Nanobody variants against a DksA C4-type domain: what the binding site asks for

The site on this target poses a mixed problem. Its centre is greasy, built from helix side chains that want to be covered by other greasy side chains, while its rim carries both positive and negative charges that lose water when a binder settles over them. A good binder has to fill the middle without clashes and give the charged rim suitable partners.

The target is the DksA C4-type domain-containing protein from a Patescibacteria bacterium, and the binder is a nanobody, a single antibody domain that binds mostly through three loops, CDR1, CDR2 and CDR3. No assay stands behind this page: the structures are computed, and every effect on binding is a model's prediction.

Target sequence: MPEIIVDLPPSFKAPEVDAVLDKIFGRSRTKSIKDATCIKCEDTDLSFKDELSVIEYSISGLCQTCQDDLFGDE
Starting nanobody: QVQLVESGGGLVQAGGSLRLSCTASGRTSGINIMAWFRQAPGKEREFLATVIPRGGKTYYMDSVKGRFTISRDKGKNTVYLQMDSLKPEDTAVYYCTAIELRPGGNDYWGQGTQVTVSS

Folding the sequences together gives this model.
């Protein structure tokens, strides 16, 4: 079963939230999402299990593996 | 909804220490990140330190690295900010925030706790 491919723009977050994420990962959330890369691991082969994980990527900038590792979403 | 309550603020002499607490209650299962900010009078809110509750990894801004320590209660939605070697420049209202990075998620802020460092 092929994974869902990312094509959503970055979701809006307050600048304070972006500051936190920039510190954690050393990269811009919005730029990572626009470039279709993972904010944490920089992987460009972005495949997701379901639509909610794609939406979560548009919010966090994290690929499926990093979402699962950091937040335990199952 | 999530409610955040900060505590532990007060008046302390320069060189002293304070420990702040922040407890999240309500529908807390969606919280991905907790962080501390502060705001001194007439200044913008300043990010200080953050923790990812799952796994407990912490990050600090250079302005507080080495003096402040963020920690958490494992399995609970409580974070702490241990503030050592306090300076008058640390005088501010300290805010806890909880960030949801899931669909439909929100960002929450506490009401703040005043820290005053006297010379």
């Amino acid at each position: 079963m092929p994974e869902i491919i990312v094509d959503l723009p970055p979701s809006f977050k307050a600048p304070e939230v972006d500051a936190v994420l920039d510190k954690i990962f050393g990269r811009s959330r919005t730029k990572s999402i626009k470039d279709a890369t993972c904010i944490k691991c920089e992987d460009t082969d972005l495949s997701f299990k379901d639509e909610l994980s794609v939406i979560e990527y548009s919010i966090s900038g994290l690929c499926q593996t990093c979402q699962d590792d950091l937040f335990g979403d199952e | 909804q999530v409610q955040l309550v900060e505590s532990g603020g007060g008046l302390v002499q320069a060189g002293g220490s304070l420990r702040l607490s922040c407890t999240a209650s309500g529908r807390t299962s969606g919280i991905n990140i907790m962080a501390w900010f502060r705001q001194a009078p007439g200044k913008e809110r300043e990010f200080l330190a953050t923790v990812i509750p799952r796994g407990g990894k912490t990050y600090y801004m250079d302005s507080v690295k080495g003096r402040f320590t963020i920690s958490r209660d494992k399995g609970k939605n409580t974070v702490y900010l241990q503030m050592d070697s306090l300076k008058p420049e640390d005088t501010a209202v300290y805010y806890c925030t909880a960030i949801e990075l899931r669909p439909g998620g929100n960002d929450y802020w506490g009401q703040g706790t005043q820290v005053t460092v006297s010379s």

Residues are numbered sequentially along each chain, not by an antibody scheme. On the target, V17, V20, L21, I24, L52, I55, I59 and F71 form most of the greasy surface, with K13, E16, K23, E56, D69 and D73 around it. In the starting nanobody, I33, T50, I52 and Y59 meet the target's I24, and L101 reaches L21, I59, S60 and F71. P103 covers L52, I55 and E56. At the rim, D107 forms a salt bridge with K13, and R54 hydrogen-bonds to the backbone of D69. The starting nanobody is the first current lead.

The first variant changes I to Y at position 52, in CDR2. It is expected to be a much weaker binder, so the current lead stays. I52 lies against the target's I24 and F71. With Y52 the model settles on no reliable placement, so there are no new contacts to compare. The larger, more polar tyrosine probably fits poorly in a space that isoleucine fills.

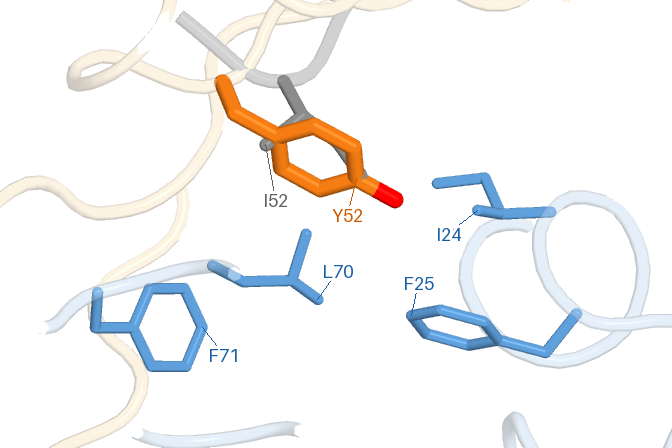
Close-up of I to Y at position 52, with the old side chain in gray, the new one in orange and the target's I24, F25, L70 and F71 in blue. Here and below, any dashes link polar atoms that lie close in one sampled model; a bond that most other predictions lack is treated as absent in the text.

Next comes K to S at position 57, also in CDR2. This variant is expected to be a stronger binder and becomes the current lead. Neither K57 nor S57 has a steady contact with the target, so the contacts do not explain the gain.

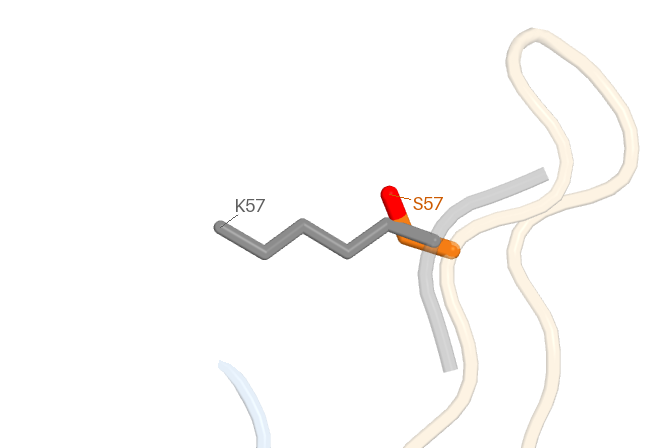
Close-up of K to S at position 57, where no target residue is close enough to be drawn.

Three changes come together in the next variant: N to I at position 32 in CDR1, I to L at position 52 in CDR2, and L to F at position 101 in CDR3. The prediction is a much weaker binder, and the current lead is kept. I32 loses the contact N32 had with the target's F71, though the neighbouring I31 picks it up. L52 still meets I24. F101 keeps L21 and S60 and adds V17, but gives up I59 and F71. The bulkier phenylalanine may shift the loop, yet the three changes cannot be separated.

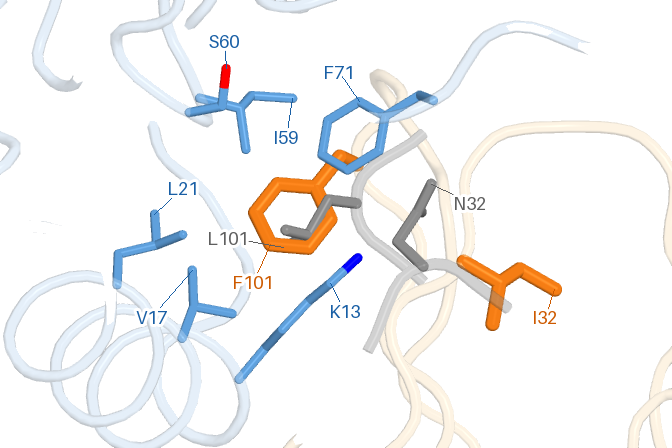
Close-up of L to F at position 101 and N to I at position 32, with the target's K13, V17, L21, I59, S60 and F71.

The following variant pairs N to Q at position 32 with P to V at position 103, in CDR3. It is expected to be a stronger binder and is the new current lead. Q32 keeps F71 and adds L70. V103 still covers L52, I55 and E56, and its backbone now hydrogen-bonds to E56. Beside it, R102 gains a salt bridge with E56 and a contact with F71. Valine's backbone can hydrogen-bond more freely than proline's, which may help, but the credit cannot be divided between the two changes.

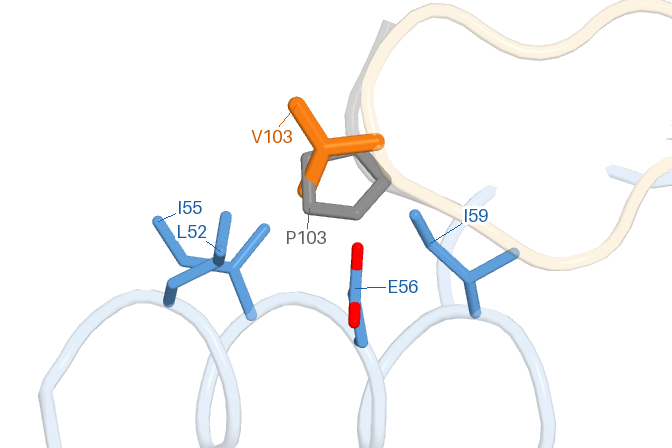
Close-up of P to V at position 103, with the target's L52, I55, E56 and I59.

At position 102, in CDR3, R is changed to F. The resulting variant is predicted to bind much more weakly, and the current lead does not change. R102 lies against E56 and F71 and forms salt bridges with E56 and D73. F102 keeps only the contact with E56, and the backbone hydrogen bonds of E100 to K13 and V103 to E56 are lost too. Since this is a single change, the likely reason is that an uncharged ring cannot pair with two acids.

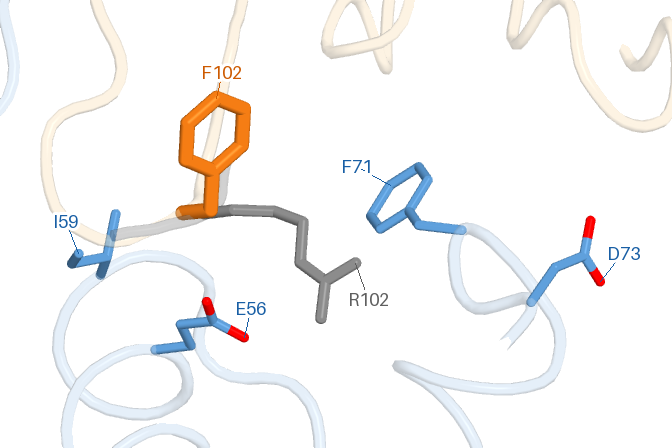
Close-up of R to F at position 102, with the target's E56, I59, F71 and D73.

Another variant combines R to F at position 54 with Y to F at position 59, both in CDR2. It is expected to be a weaker binder; the current lead remains. R54 touches L70 and G72 as well as bonding to the backbone of D69. F54 loses that bond but spreads over F25, K40, L62, C66, D69 and L70. F59 moves from I24 to K23. More greasy contact seemingly does not repay the lost polar one, though two changes are mixed here.

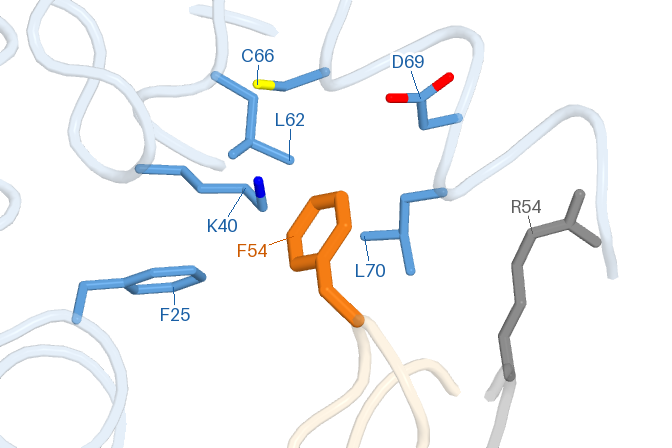
Close-up of R to F at position 54, with the old binder laid onto the new pose and the target's F25, K40, L62, C66, D69 and L70.

The same F at position 54 is then tried with Y to R at position 59 and D to E at position 107, in CDR3. This variant too is predicted to be a weaker binder, and is not carried forward. F54 again trades the hydrogen bond to D69 for broad contact. R59 leaves I24 for K23, where two positive charges meet. E107 keeps V17 but loses the salt bridge that D107 makes with K13. Any of these could contribute.

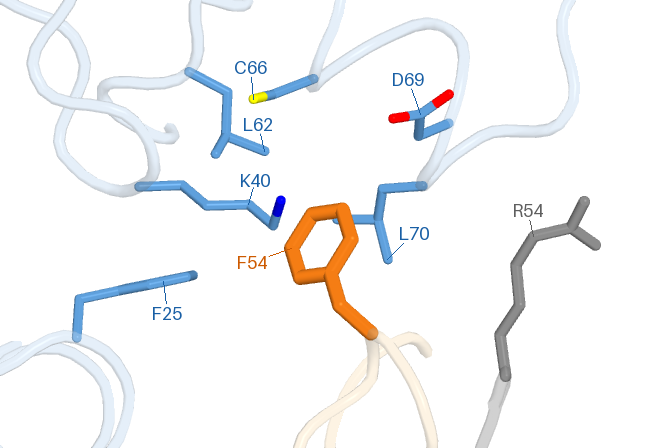
Close-up of R to F at position 54 in this second combination, with the old binder laid onto the new pose and the target's F25, K40, L62, C66, D69 and L70.

Back at position 102, the change is R to G, on its own. The model expects a much weaker binder, and the current lead stays in place. G102 only grazes E56 and I59, and both salt bridges disappear. Glycine has no side chain with which to replace them, which probably accounts for much of the loss.

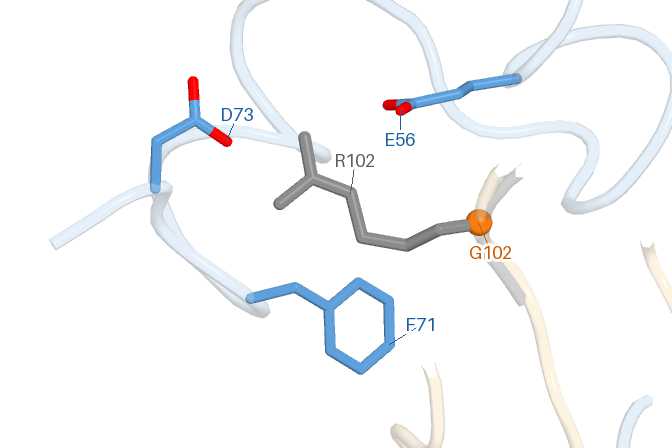
Close-up of R to G at position 102, with the target's E56, F71 and D73.

A further variant carries Y to V at position 59, L to I at position 101 and V to Q at position 103. It is expected to be a much weaker binder, leaving the current lead as it was. V59 still meets I24, and I101 keeps all of L101's contacts. The clearest difference is at Q103, which merely brushes E56 and no longer covers L52 and I55. A polar side chain is a plausible mismatch for that greasy patch, but the other changes may matter too.

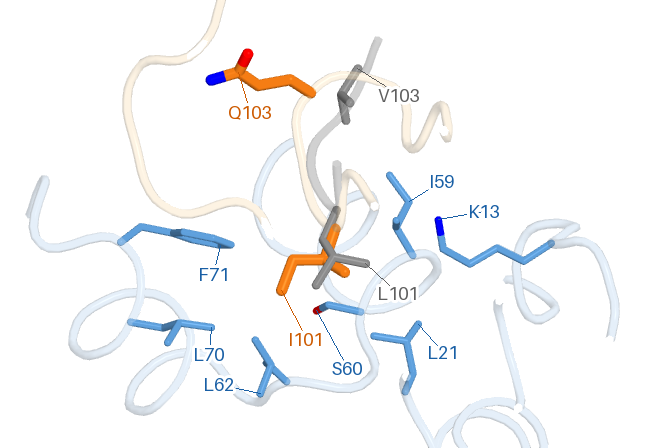
Close-up of L to I at position 101 and V to Q at position 103, with the target's K13, L21, I59, S60, L62, L70 and F71.

R to L at position 54 and V to W at position 103 make up the next variant. Its predicted binding is much weaker, and the current lead holds. L54 keeps L70 but cannot make the hydrogen bond to D69. W103 has only light contact with I55, E56 and I59, and the backbone bond to E56 is gone. Tryptophan is probably too large for the space valine occupies, although the loss at position 54 is mixed in.

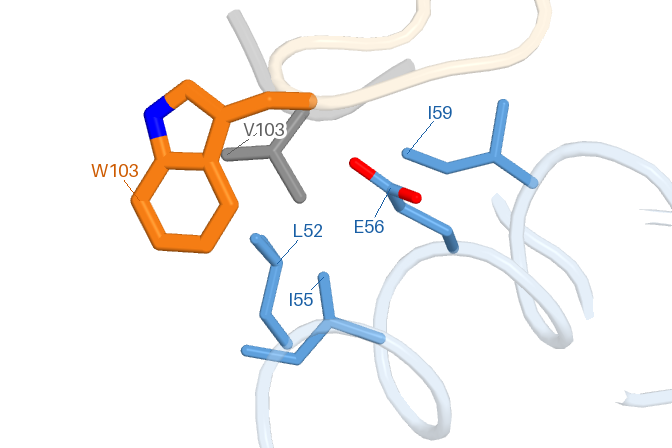
Close-up of V to W at position 103, with the target's L52, I55, E56 and I59.

Now Q becomes E at position 32, R becomes K at position 54, and V returns to P at position 103. Much weaker binding is expected, so this variant is set aside. E32 sits near the target's E56, and like charges repel. K54 still hydrogen-bonds to the backbone of D69, and now of G72. P103 covers the same residues as V103 but without the backbone bond to E56, while R102 loses its salt bridge with E56. The repulsion is one likely cause, not an isolated one.

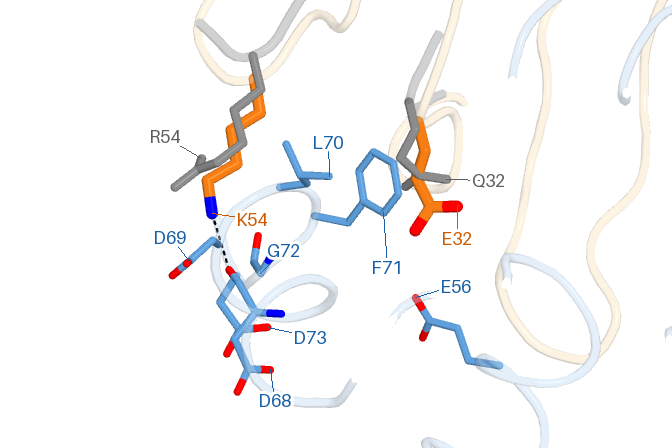
Close-up of R to K at position 54 and Q to E at position 32, with the target's E56, D68, D69, L70, F71, G72 and D73.

The next variant has Y to W at position 59, E to S at position 100 and R to Y at position 102. It is predicted to be a much weaker binder, and the current lead is unchanged. W59 keeps I24 and adds K23. S100 keeps the backbone hydrogen bond to K13. Y102 bonds to the backbone of F71 but loses both salt bridges, a likely cost because tyrosine is normally uncharged.

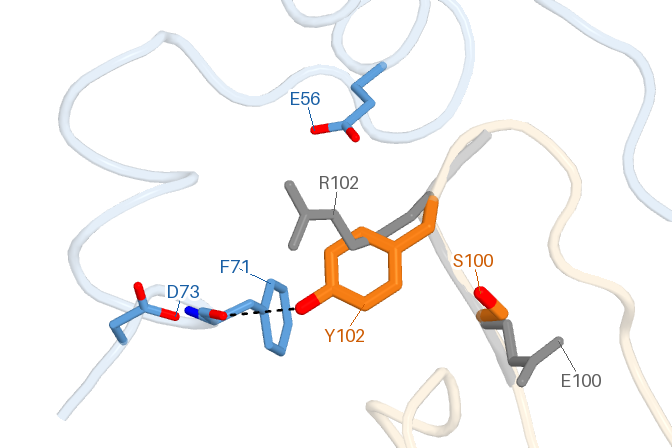
Close-up of R to Y at position 102 and E to S at position 100, with the target's E56, F71 and D73.

Three CDR3 changes follow: E to Q at position 100, V to I at position 103 and N to Y at position 106. The variant is expected to bind about as well as the current lead, which is retained. Q100 keeps the backbone bond to K13, and I103 keeps every contact of V103, including the backbone bond to E56. Position 106 has no steady contact before or after. Isoleucine is greasy and only slightly larger than valine, which fits the small net effect.

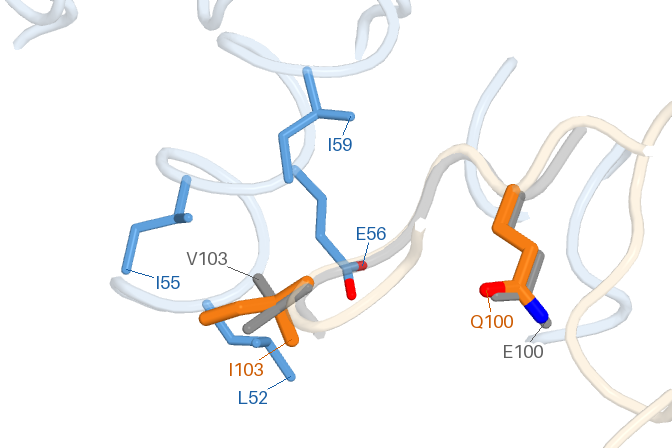
Close-up of V to I at position 103 and E to Q at position 100, with the target's L52, I55, E56 and I59.

Y to W at position 59 returns, this time with L to H at position 101 and V to N at position 103. A much weaker binder is predicted, and the current lead stays. The model finds no dependable placement for this variant, so its contacts cannot be read. L101 lies against L21, S60 and F71, and the more polar histidine may suit that spot less well.

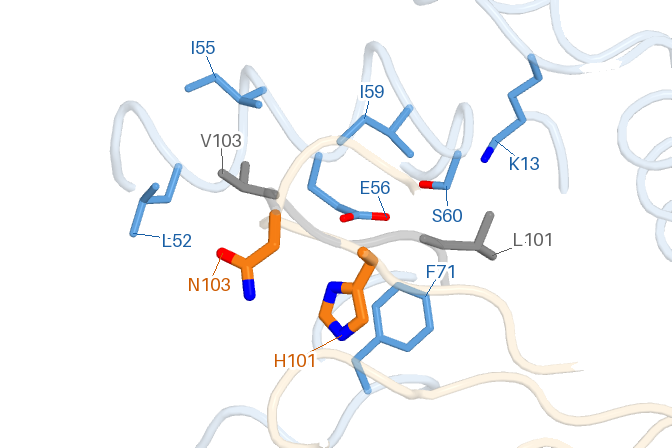
Close-up of L to H at position 101 and V to N at position 103, with the target's K13, L52, I55, E56, I59, S60 and F71.

At position 102, R is now changed to M alone. This variant is expected to be a much weaker binder and is not kept. M102 only skims E56 and I59, and the backbone bond from V103 to E56 is lost as well. Methionine is long and flexible but uncharged, so length without charge appears not to be enough.

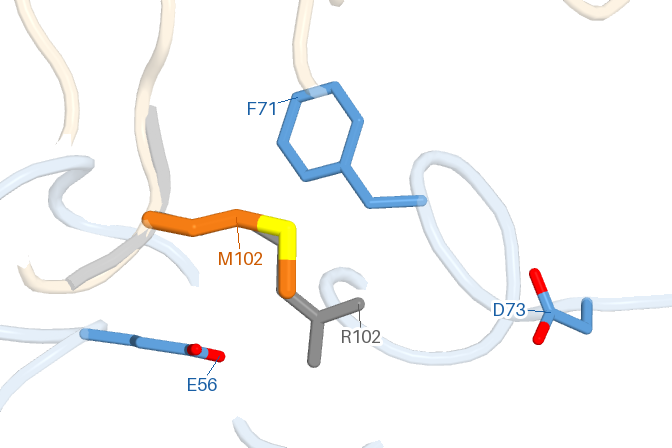
Close-up of R to M at position 102, with the target's E56, F71 and D73.

T to L at position 50, in CDR2, is another single change. Much weaker binding is the prediction, and the current lead is kept. T50 touches V20 and I24; L50 keeps only I24, and nearby I52 loses its own contact with I24. The larger leucine probably crowds this part of the interface.

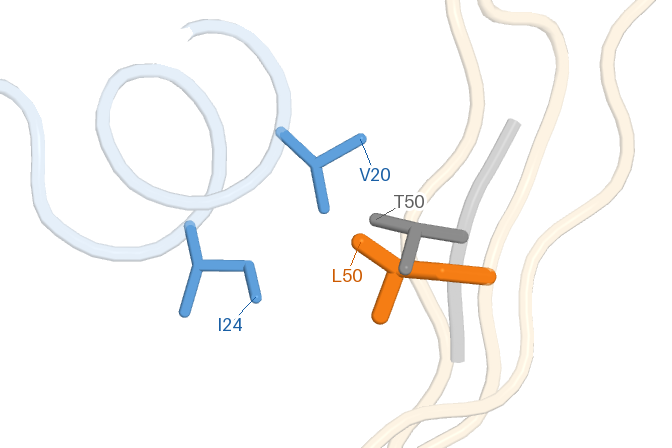
Close-up of T to L at position 50, with the target's V20 and I24.

The next variant joins G to D at position 30 in CDR1, E to N at position 100 and V to H at position 103. It is expected to be a stronger binder and becomes the current lead. D30, like G30, has no steady contact. N100 keeps the backbone bond to K13. H103 still covers L52, I55 and E56 and keeps its backbone bond to E56. The listed contacts show no clear source for the gain, and the changes are not separated.

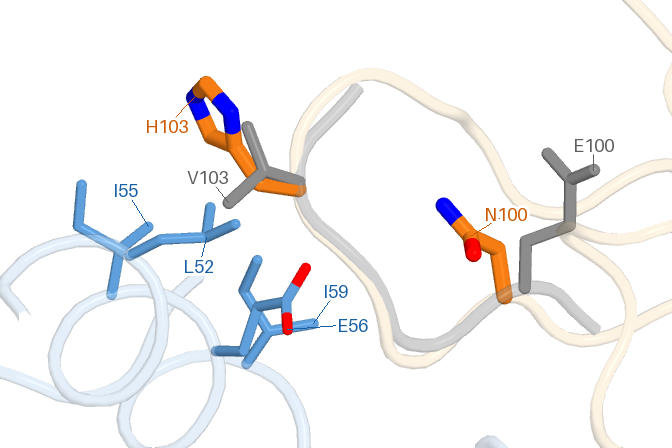
Close-up of V to H at position 103 and E to N at position 100, with the target's L52, I55, E56 and I59.

The last variant changes I to Y at position 99 and L to F at position 101, both in CDR3. It is predicted to be a much weaker binder, so the current lead stands. Y99 still meets V17 and V20, and F101 even adds I59. But N100 loses its backbone bond to K13, and R102 loses F71. Two larger aromatic side chains may push the loop out of place.

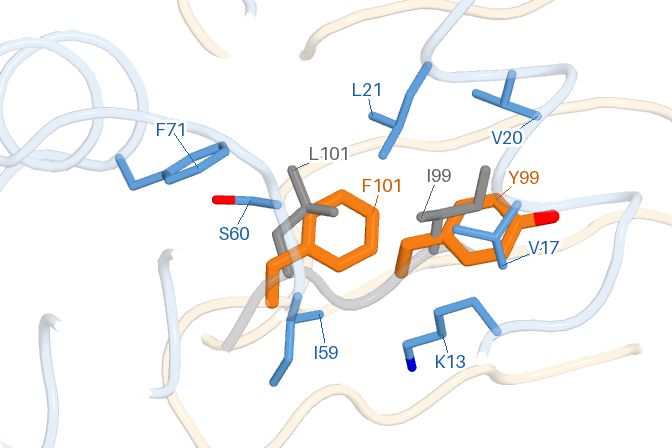
Close-up of L to F at position 101 and I to Y at position 99, with the target's K13, V17, V20, L21, I59, S60 and F71.

The overall best is therefore the variant with D30, N100 and H103, which also carries Q32 and S57 from earlier leads. It is expected to be a much stronger binder than the starting nanobody.

Final nanobody: QVQLVESGGGLVQAGGSLRLSCTASGRTSDIQIMAWFRQAPGKEREFLATVIPRGGSTYYMDSVKGRFTISRDKGKNTVYLQMDSLKPEDTAVYYCTAINLRHGGNDYWGQGTQVTVSS

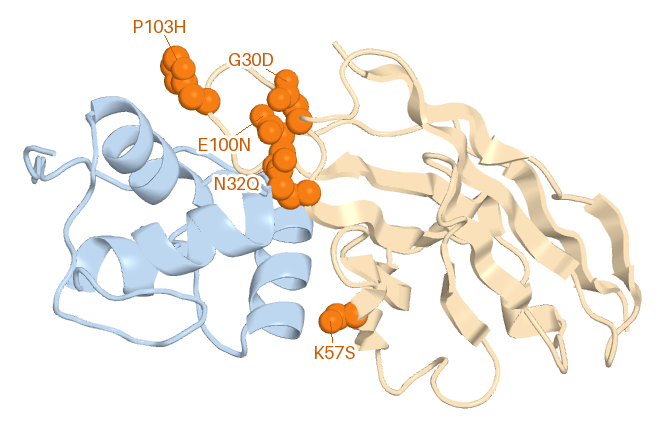
The whole final complex, with the target in pale blue, the binder in pale orange and the side chains that differ from the start as orange spheres.

What this target wants, as far as the predictions show, is a snug greasy centre held by a well-placed charge. The clearest position is the binder's 102. The predictions favor arginine there, facing the target's E56 and D73: F, G and M each fail as single changes, and Y fails in a combination. Position 103 favors a side chain that covers L52 and I55 while its backbone bonds to E56. V, I and H all do this; Q, W and N appear only in much weaker variants, as does the return to P, always alongside other changes.

In the centre, the predictions favor keeping I52 and T50, since Y52 and L50 each fail alone. L101 is also best left as it is: F, I and H there come only in much weaker combinations, even when the contacts survive. At position 54, arginine with its hydrogen bond to D69 is the safer choice, although F, L and K were never tested alone. At position 32, Q looks suitable and E risky beside E56, again with some doubt. Position 100 seems tolerant, because its bond to K13 comes from the backbone and persists with E, Q, N or S. Finally, S57 is favored without touching the target, a reminder that contacts do not explain everything. Avoid extra bulk in the centre, and avoid giving up the charge at 102.